# Reading a nanobody interface, replacement by replacement

## The starting design

The target is a bacterial protein containing a pyruvate/ketoisovalerate oxidoreductase catalytic domain, and the binder is a 114-residue nanobody.

Target sequence: MKKEIIFFGKGGQGLGVMGKILALSAILEGKEVSSSPSYGGEVTGGLSQSEVIVSDEKIDFPTVLEPDILIIFSQMAIPKTKNKIMIFYDPDLIDAGKLSKNHELIPVPATKMAMEISGERSIANMIMLGAVIAKTQMVKPESIIKIIHEELKGKNPELNEKAFMEGFRLR

Starting nanobody: QVQLVESGGGLVQVGGSLRLSCVVSGSIDFILLIGWYRQAPGKRREMVADITYSGLASYAGSVKGRFTISRDNAKKTSYLQMNNVKPEDTGVYYCRLDYYDDYWGQGTQVTVSS

This is the structural model for those sequences.
């Protein structure tokens, strides 16, 4: 198994947290991982992205060239791809009519669910991560939960675990 | 091959208490989100309570303050303490384990009598 993932949106730090938790979870399972924020002139203003490669085998090229999976929180400047991919999106933030129908489009109402669970949008990224893991199975959900409690210590890891599980259950 | 077995159901008087148990067995070492659902005659199965691995509990509004969900991770067991039961609590109670597949128990009958 090898998966190349881009998390794309605004606000930066929520995307970085998603990427970091995924990468550390894969490392915990003994998988090969490459993880970095994307550097490029195309990320301007409040736009941000995080890139992760997860593989059962050695990673020969540690940069995401063509993602298998794209997770988007912003309509503006969405990365273009050559191939059919899986796109996870929040229908409260993204107009699916503006996305290419050639891709597998997966709506995840992460913002709506975050507001219902806690009244705060801050956990929407963990809801989205839950849906991604349930669909792709690239790491075990138990690994994600362990890393959530380590990385979000002091930032309500229990609520973030609940958020992840609510997204995971959507499958 | 994961099995969920509920127990502790039965006849209970209005205002009384009952404790349900759900034991998870089989090829699963880490029990994620586990929940209790119920189905009254002629109605759809509805969520009653669930609890995360770390112990964060959530409740349906109709049972909040009367029911308490808990879990013992070492025993792979969830408990539903039902206090101050009402006639509308009558139904079959199921436990559910969320993983890649949905796992359900066979159910245990709770009947609230006046």
């Amino acid at each position: 198994m090898k998966k190349e993932i881009i998390f794309f949106g605004k606000g930066g730090q929520g995307l970085g947290v998603m990427g970091k938790i995924l990468a550390l979870s894969a490392i915990l399972e003994g998988k090969e991982v490459s993880s970095s924020p994307s550097y490029g002139g195309e990320v301007t203003g409040g736009l941000s992205q995080s890139e992760v490669i997860v593989s059962d085998e050695k990673i020969d090229f540690p940069t995401v060239l063509e993602p298998d999976i794209l997770i988007i929180f912003s309509q503006m400047a969405i990365p273009k791809t050559k191939n059919k991919i899986m796109i996870f999106y929040d229908p409260d933030l993204i107009d699916a009519g503006k996305l290419s129908k050639n891709h597998e489009l997966i709506p995840v109402p992460a913002t709506k669910m975050a507001m219902e669970i806690s009244g705060e949008r801050s956990i929407a990224n963990m809801i989205m991560l839950g849906a991604v893991i349930a669909k792709t199975q690239m790491v075990k959900p138990e690994s994600i939960i362990k890393i959530i409690h380590e990385e979000l210590k002091g930032k309500n890891p229990e609520l973030n675990e609940k958020a992840f599980m609510e997204g995971f259950r959507l499958r | 091959q994961v099995q969920l077995v509920e127990s502790g159901g039965g006849l209970v008087q209005v205002g009384g208490s009952l404790r349900l148990s759900c034991v998870v067995s089989g090829s699963i070492d880490f029990i994620l989100l586990i929940g209790w659902y119920r189905q009254a005659p002629g109605k759809r199965r509805e969520m009653v309570a669930d609890i995360t691995y770390s112990g964060l509990a959530s409740y349906a509004g109709s049972v909040k303050g009367r029911f308490t969900i808990s879990r013992d991770n070492a025993k792979k067991t969830s408990y539903l303490q039902m206090n101050n039961v009402k006639p509308e609590d009558t139904g079959v109670y199921y436990c559910r384990l969320d993983y890649y597949d949905d796992y359900w128990g066979q159910g245990t009958q709770v009947t609230v009598s006046s």

Numbering runs sequentially along each chain, with no antibody scheme. Every structure and outcome here is a model's prediction, untested by experiment.

The nanobody sits against a largely helical face of the target. CDR1 lies over target Pro141, Glu142, Met165 and Arg169, while CDR2 meets target Glu161 and Lys162. CDR3 reaches target Arg169, Arg171 and the region around Pro141 and Phe168.

Each design is made from, and compared with, the baseline: the best design so far.

## S58E and Y99S

Binder Ser58 hydrogen-bonds to target Lys162. Binder Tyr99 rests against target Pro141 and Glu142, hydrogen-bonds to Glu142, and bonds through its backbone to Arg171. Checked in silico, the pair looks like a large downgrade. No reliable pose emerges, so we cannot read new contacts or divide the blame.

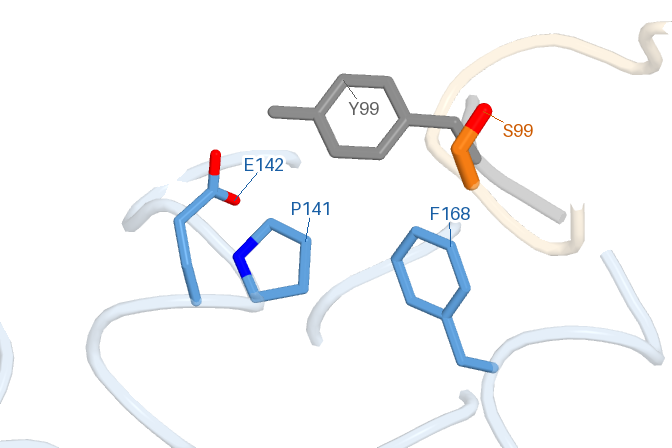
Y99S, laid onto the earlier design's pose, near target Pro141, Glu142 and Phe168, with the old side chain gray, the new one orange and target residues blue. Here and below, any dashes link polar atoms that lie close in one sampled model; the text follows the consensus of the predictions, so the two can differ.

## S54T

Binder Ser54 hydrogen-bonds to target Glu161 through side chain and backbone. The predicted effect on affinity is strongly detrimental, and the model cannot place the binder with confidence. Threonine keeps the hydroxyl, so its extra methyl may crowd the site or disturb the loop.

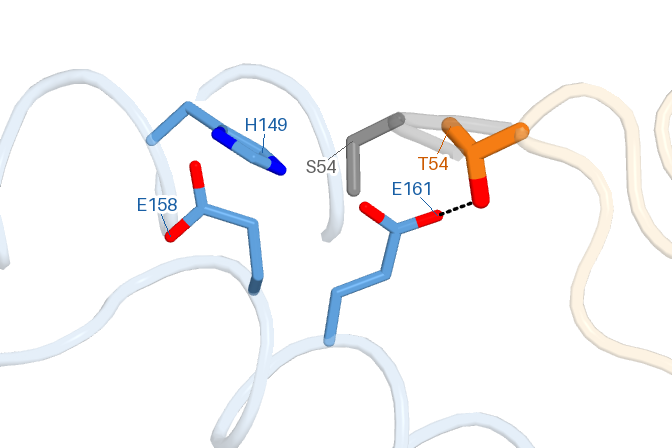
S54T with target His149, Glu158 and Glu161.

## D98E

Binder Asp98 forms salt bridges with target Arg169 and Arg171. Versus the baseline, D98E is predicted to bind far worse. Glutamate keeps those bridges and also leans on Arg169, so the contacts do not explain the loss.

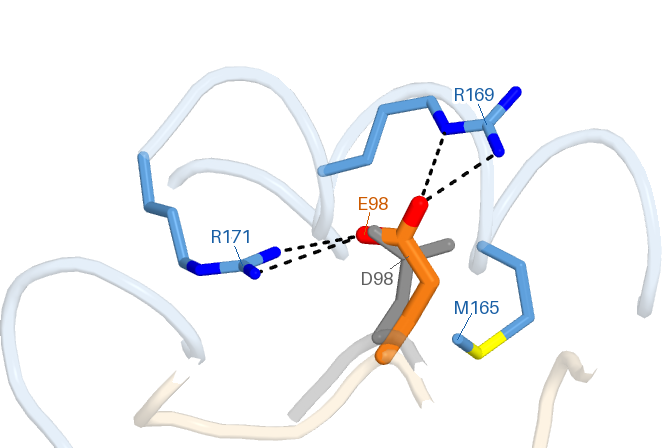
D98E with target Met165, Arg169 and Arg171.

## L33F and Y99Q

Binder Leu33 touches target Met165 and Arg169, while binder Tyr99 covers target Pro141 and Glu142. Together, these replacements weaken the modelled interaction. Phe33 additionally reaches target Lys162 and Glu166, and binder Asp98 settles against Arg169, but Gln99 keeps only the backbone bond to target Arg171. Losing the tyrosine ring may outweigh the gains, although neither replacement is isolated.

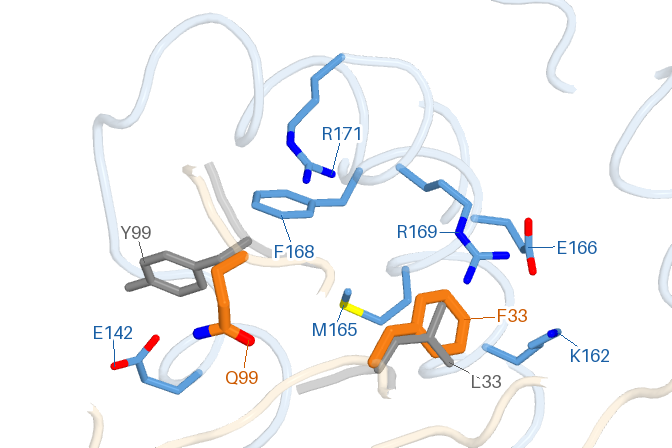
L33F and Y99Q with target Glu142, Lys162, Met165, Glu166, Phe168, Arg169 and Arg171.

## S58D

Binder Ser58 offers its hydroxyl to target Lys162. The S58D variant probably binds far worse, by prediction, and has no dependable pose. An acid beside a lysine sounds attractive, but binder Asp50 already pairs with that lysine, near target Glu166. More negative charge may be unwelcome, which would also fit the design containing S58E.

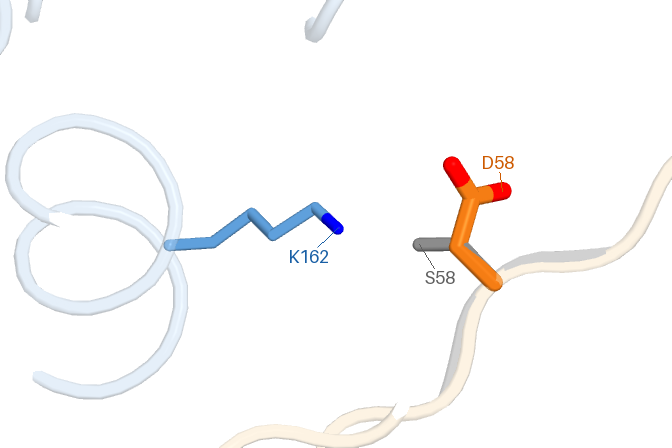
S58D with target Lys162.

## D98F

We return to binder Asp98 and its salt bridges to target Arg169 and Arg171. For D98F, predicted affinity rises sharply, and this design becomes the baseline. The bridges disappear, and Phe98 lies against Arg169. Arginine's flat guanidinium group and hydrocarbon stem can both accommodate a ring, which may be worth more here than ion pairs that compete with water.

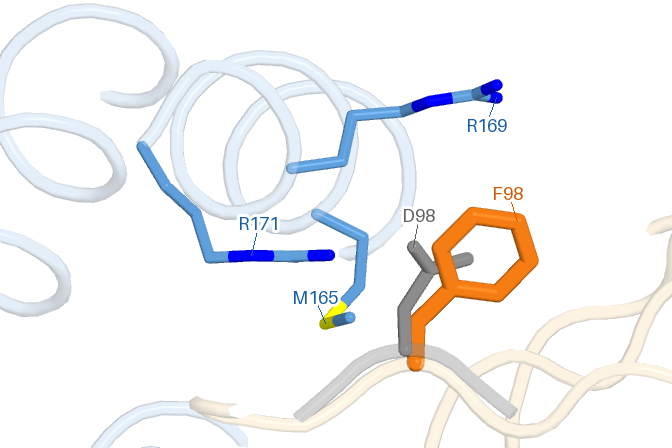
D98F with target Met165, Arg169 and Arg171.

## Y100L

Binder Tyr100 nestles among target Ala134, Gln137, Pro141 and Phe168. It hydrogen-bonds to the backbone of target Val139, and its own backbone bonds to Arg171. In silico, Y100L looks like a major downgrade. Leu100 touches only Gln137, suggesting that a shorter, branched side chain cannot fill this pocket.

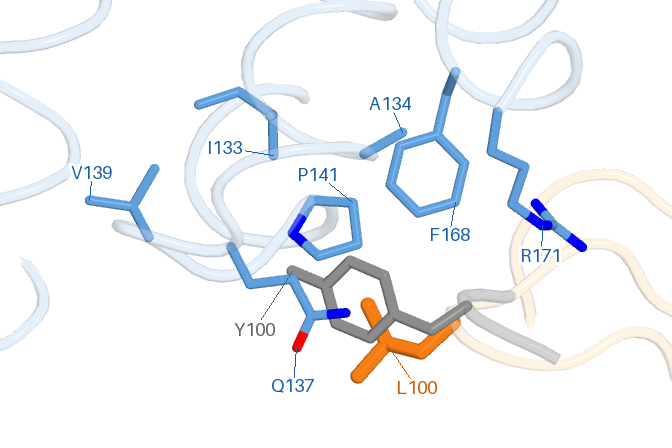
Y100L with target Ile133, Ala134, Gln137, Val139, Pro141, Phe168 and Arg171.

## L32P and T52I

Binder Leu32 contacts target Pro141, Glu142 and Met165, and binder Thr52 contacts target Glu161 and Lys162. The expected effect on affinity is beneficial, and both replacements enter the baseline.

Pro32 retains only Met165, while Ile52 adds Met165 to threonine's contacts. Binder Leu56 gains target Glu158, while binder Phe30 and Tyr100 lose target Lys146 and Ala134, respectively. Isoleucine may cover the methionine better, and proline may stiffen CDR1, but the credit cannot be split.

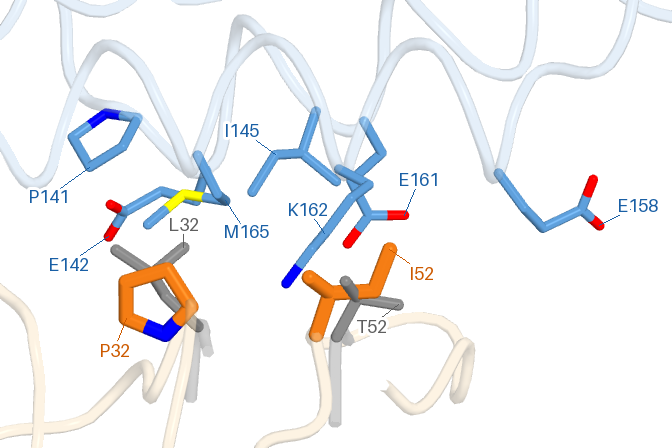
T52I and L32P with target Pro141, Glu142, Ile145, Glu158, Glu161, Lys162 and Met165.

## Y100Q

Binder Tyr100 now sits against target Gln137, Pro141 and Phe168, with its hydrogen bonds intact. Against the baseline, Y100Q is computed to bind much worse. Only the backbone bond to target Arg171 survives. A flexible, polar amide seems a poor substitute for a broad ring.

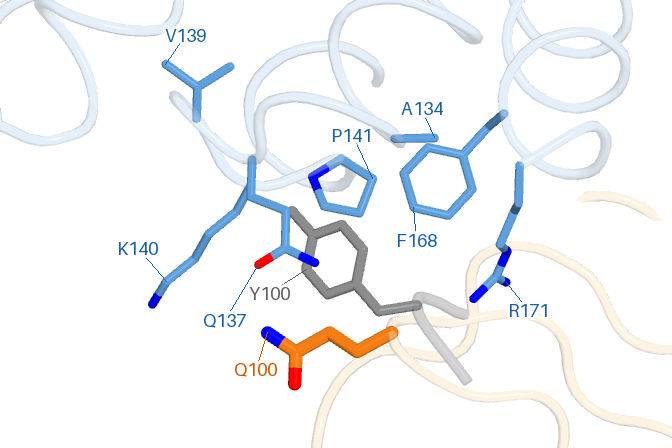
Y100Q with target Ala134, Gln137, Val139, Lys140, Pro141, Phe168 and Arg171.

## Y100H

This replacement puts another ring where binder Tyr100 meets target Gln137, Pro141 and Phe168. It weakens the predicted interaction, though by a smaller margin than glutamine. His100 keeps Gln137 and the backbone bond to Arg171, but loses Pro141, Phe168 and the bond to Val139. Its ring is probably too small and polar.

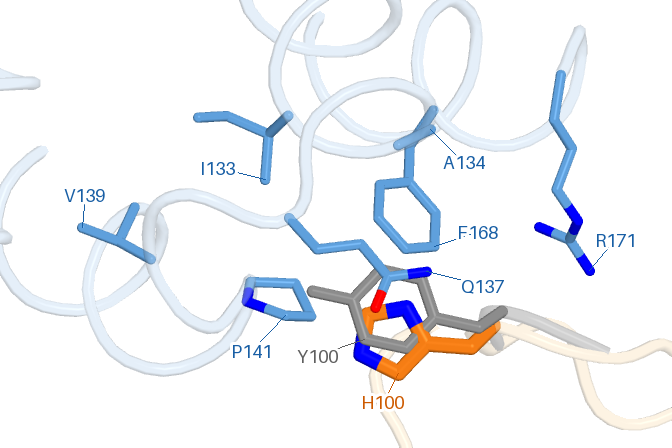
Y100H with target Ile133, Ala134, Gln137, Val139, Pro141, Phe168 and Arg171.

## Y99M and Y100Q

Binder Tyr99 touches target Pro141 and bonds to Glu142, while binder Tyr100 occupies the neighboring pocket. The model expects this variant to bind far worse. Met99 keeps only its backbone bond to target Arg171, and Gln100 merely grazes Gln137 and Arg171. Y100Q is already very costly alone, so we learn little about methionine.

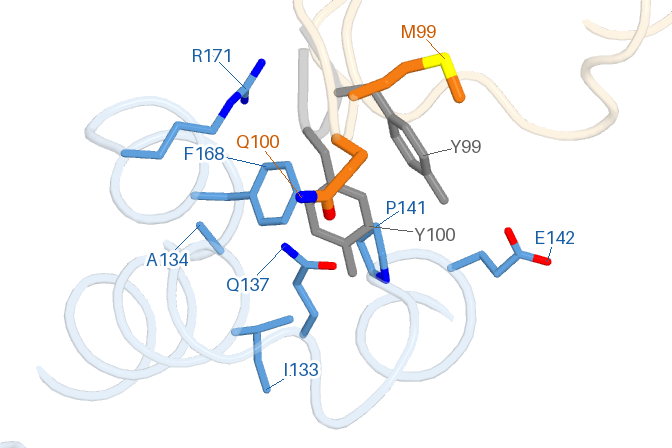
Y100Q and Y99M with target Ile133, Ala134, Gln137, Pro141, Glu142, Phe168 and Arg171.

## Y53N and S54A

Binder Tyr53 and Ser54 both hold target Glu161 through their backbones, and Ser54 adds its hydroxyl. For this variant, predicted affinity falls. The backbone bonds persist, but the hydroxyl bond goes, and binder Leu56 loses target Glu158. The missing hydroxyl is a plausible cause, although Y53N may contribute.

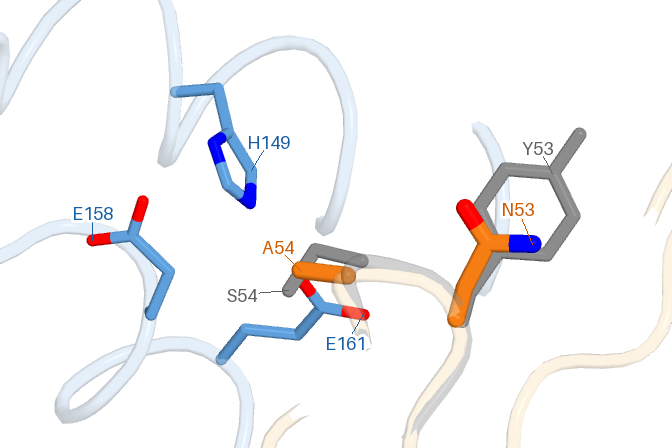
S54A and Y53N with target His149, Glu158 and Glu161.

## Y99S

Binder Tyr99, which contacts target Pro141 and Glu142, is now replaced alone. Computationally, this looks like a downgrade. Ser99 preserves just the backbone bond to target Arg171, as glutamine and methionine do. Tyrosine's value probably lies in covering the proline while carrying a hydroxyl out to the glutamate.

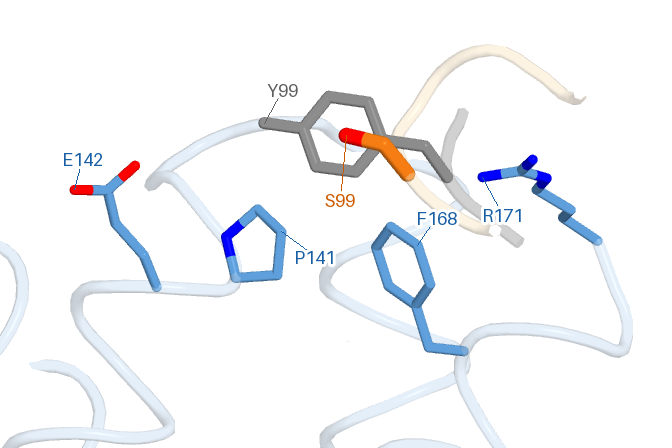
Y99S with target Pro141, Glu142, Phe168 and Arg171.

## Y100F

This replacement removes the hydroxyl from binder Tyr100, which bonds to the backbone of target Val139 from its seat among Gln137, Pro141 and Phe168. The predicted effect on affinity is beneficial, and Phe100 joins the baseline.

The hydrogen bonds to Val139 and Arg171 vanish, but the ring keeps its neighbors and adds target Ile133. Binder Pro32 also gains target Pro141. Taken with leucine, glutamine and histidine, this suggests that the pocket values a large nonpolar ring above hydrogen bonding.

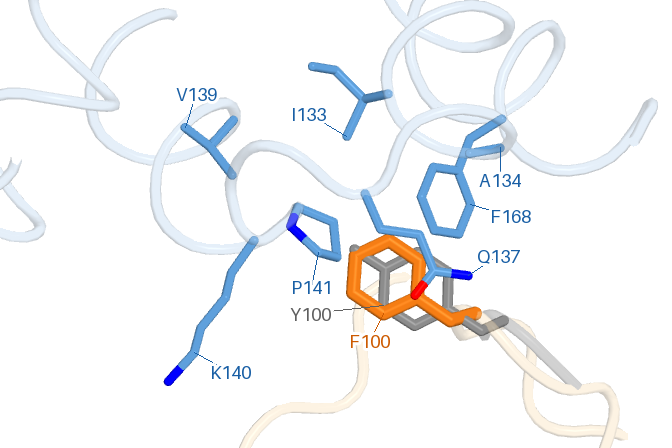
Y100F with target Ile133, Ala134, Gln137, Val139, Lys140, Pro141 and Phe168.

## L56E

Binder Leu56 lies against target Lys162. Versus the baseline, L56E is expected to bind worse. Glu56 still touches the lysine but forms no salt bridge. It may bring a charge out of water without compensation, close to target Glu158.

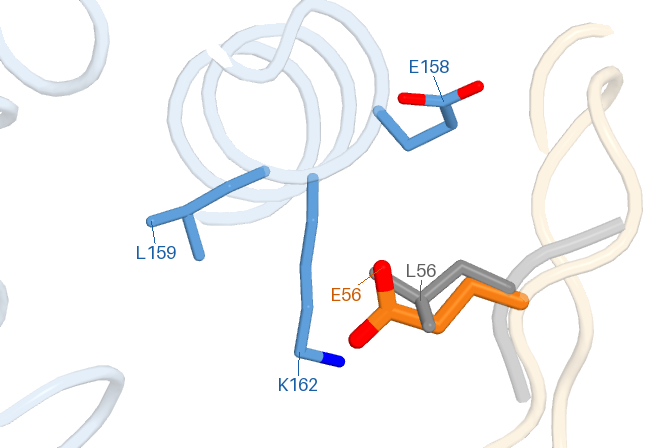
L56E with target Glu158, Leu159 and Lys162.

## F100L

Binder Phe100 fits among target Ile133, Gln137, Pro141 and Phe168. F100L greatly weakens the modelled interaction. Leu100 recovers the backbone bond to target Arg171 but leaves the pocket contacts behind, and binder Pro32 loses Pro141. Again, hydrophobicity seems insufficient without the ring's size and shape.

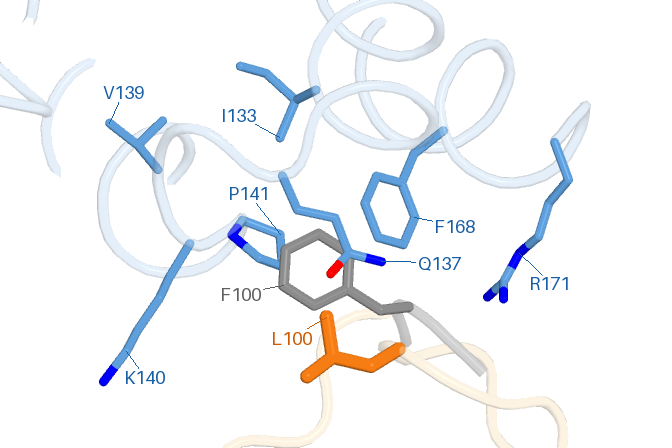
F100L with target Ile133, Gln137, Val139, Lys140, Pro141, Phe168 and Arg171.

## I52T and F98D

Binder Ile52 touches target Glu161, Lys162 and Met165, and binder Phe98 rests on target Arg169. With the starting residues restored, the variant probably binds far worse, according to the model. Thr52 loses Met165, and Asp98 forms a salt bridge only with Arg171. The earlier D98F result points to the lost ring as a cause, but the share due to I52T is unknown.

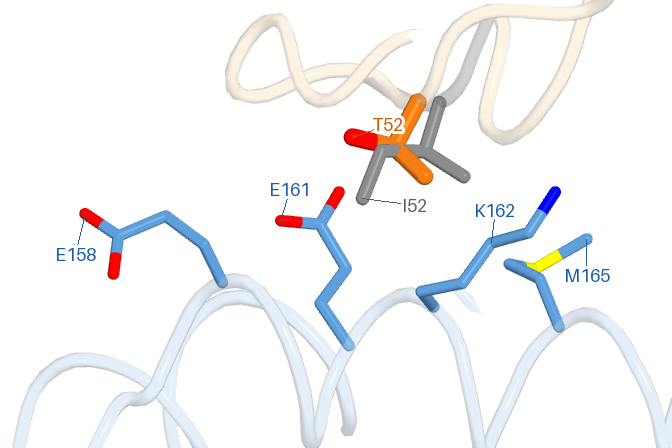
I52T with target Glu158, Glu161, Lys162 and Met165.

## I52P

Here binder Ile52, against target Glu161, Lys162 and Met165, changes alone. Relative to the baseline, predicted affinity falls. Pro52 only brushes Glu161. Binder Asp50 loses its bridge to target Lys162, binder Phe100 loses target Ile133, and binder Asp29 gains a backbone bond to target Glu142 at the price of neighboring like charges. Proline may both remove useful surface and shift the binder's seating.

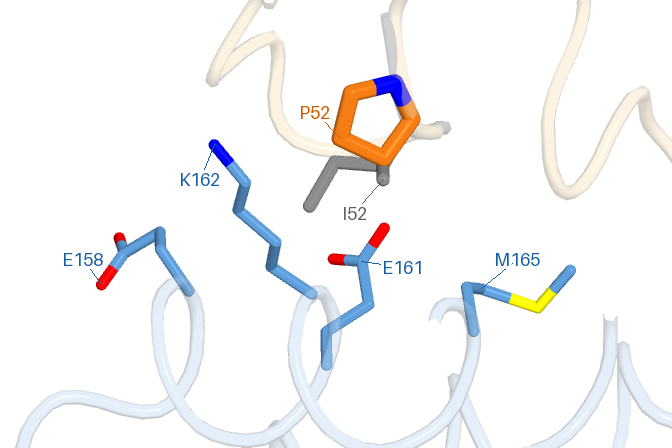
I52P with target Glu158, Glu161, Lys162 and Met165.

## The resulting design

The best design carries L32P, T52I, D98F and Y100F. It is predicted to bind far better than the start, with a confidently modelled interface.

Final nanobody: QVQLVESGGGLVQVGGSLRLSCVVSGSIDFIPLIGWYRQAPGKRREMVADIIYSGLASYAGSVKGRFTISRDNAKKTSYLQMNNVKPEDTGVYYCRLFYFDDYWGQGTQVTVSS

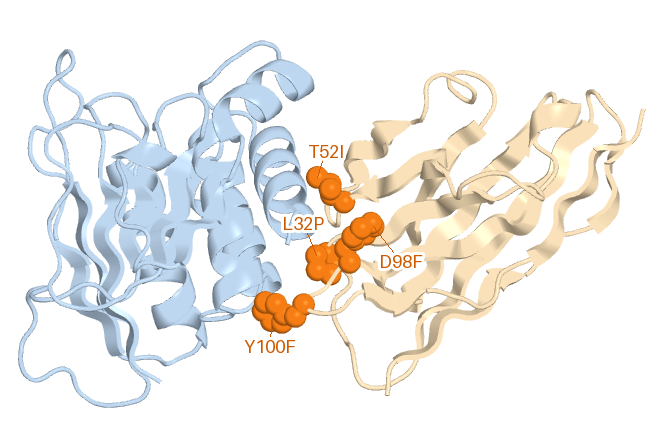
The whole final complex, with the target pale blue, the binder pale orange and the side chains that differ from the start as orange spheres.

## What this target wants

The predictions favor an aromatic run in the binder's CDR3. Phe98 lies against target Arg169, Tyr99 covers target Pro141 and bonds to Glu142, and Phe100 fills the pocket lined by target Ile133, Gln137, Pro141 and Phe168.

Around target Met165 and Lys162, they favor nonpolar binder side chains: Pro32 and Ile52, supported as a pair, with Leu33 and Leu56 retained. Small serines suit binder positions 54 and 58, bonding to target Glu161 and Lys162. Binder Asp50 keeps its salt bridges to target Lys162 and Arg169, and binder Asp102 its bridge to Arg171, although neither is varied here.

The predictions argue against acids at binder positions 56, 58 and 98, proline at 52, threonine at 54, and smaller substitutes for the rings at 99 and 100. Although this face displays lysine and arginine, the modelled gains come with well-fitted nonpolar surface, even at the cost of salt bridges and hydrogen bonds.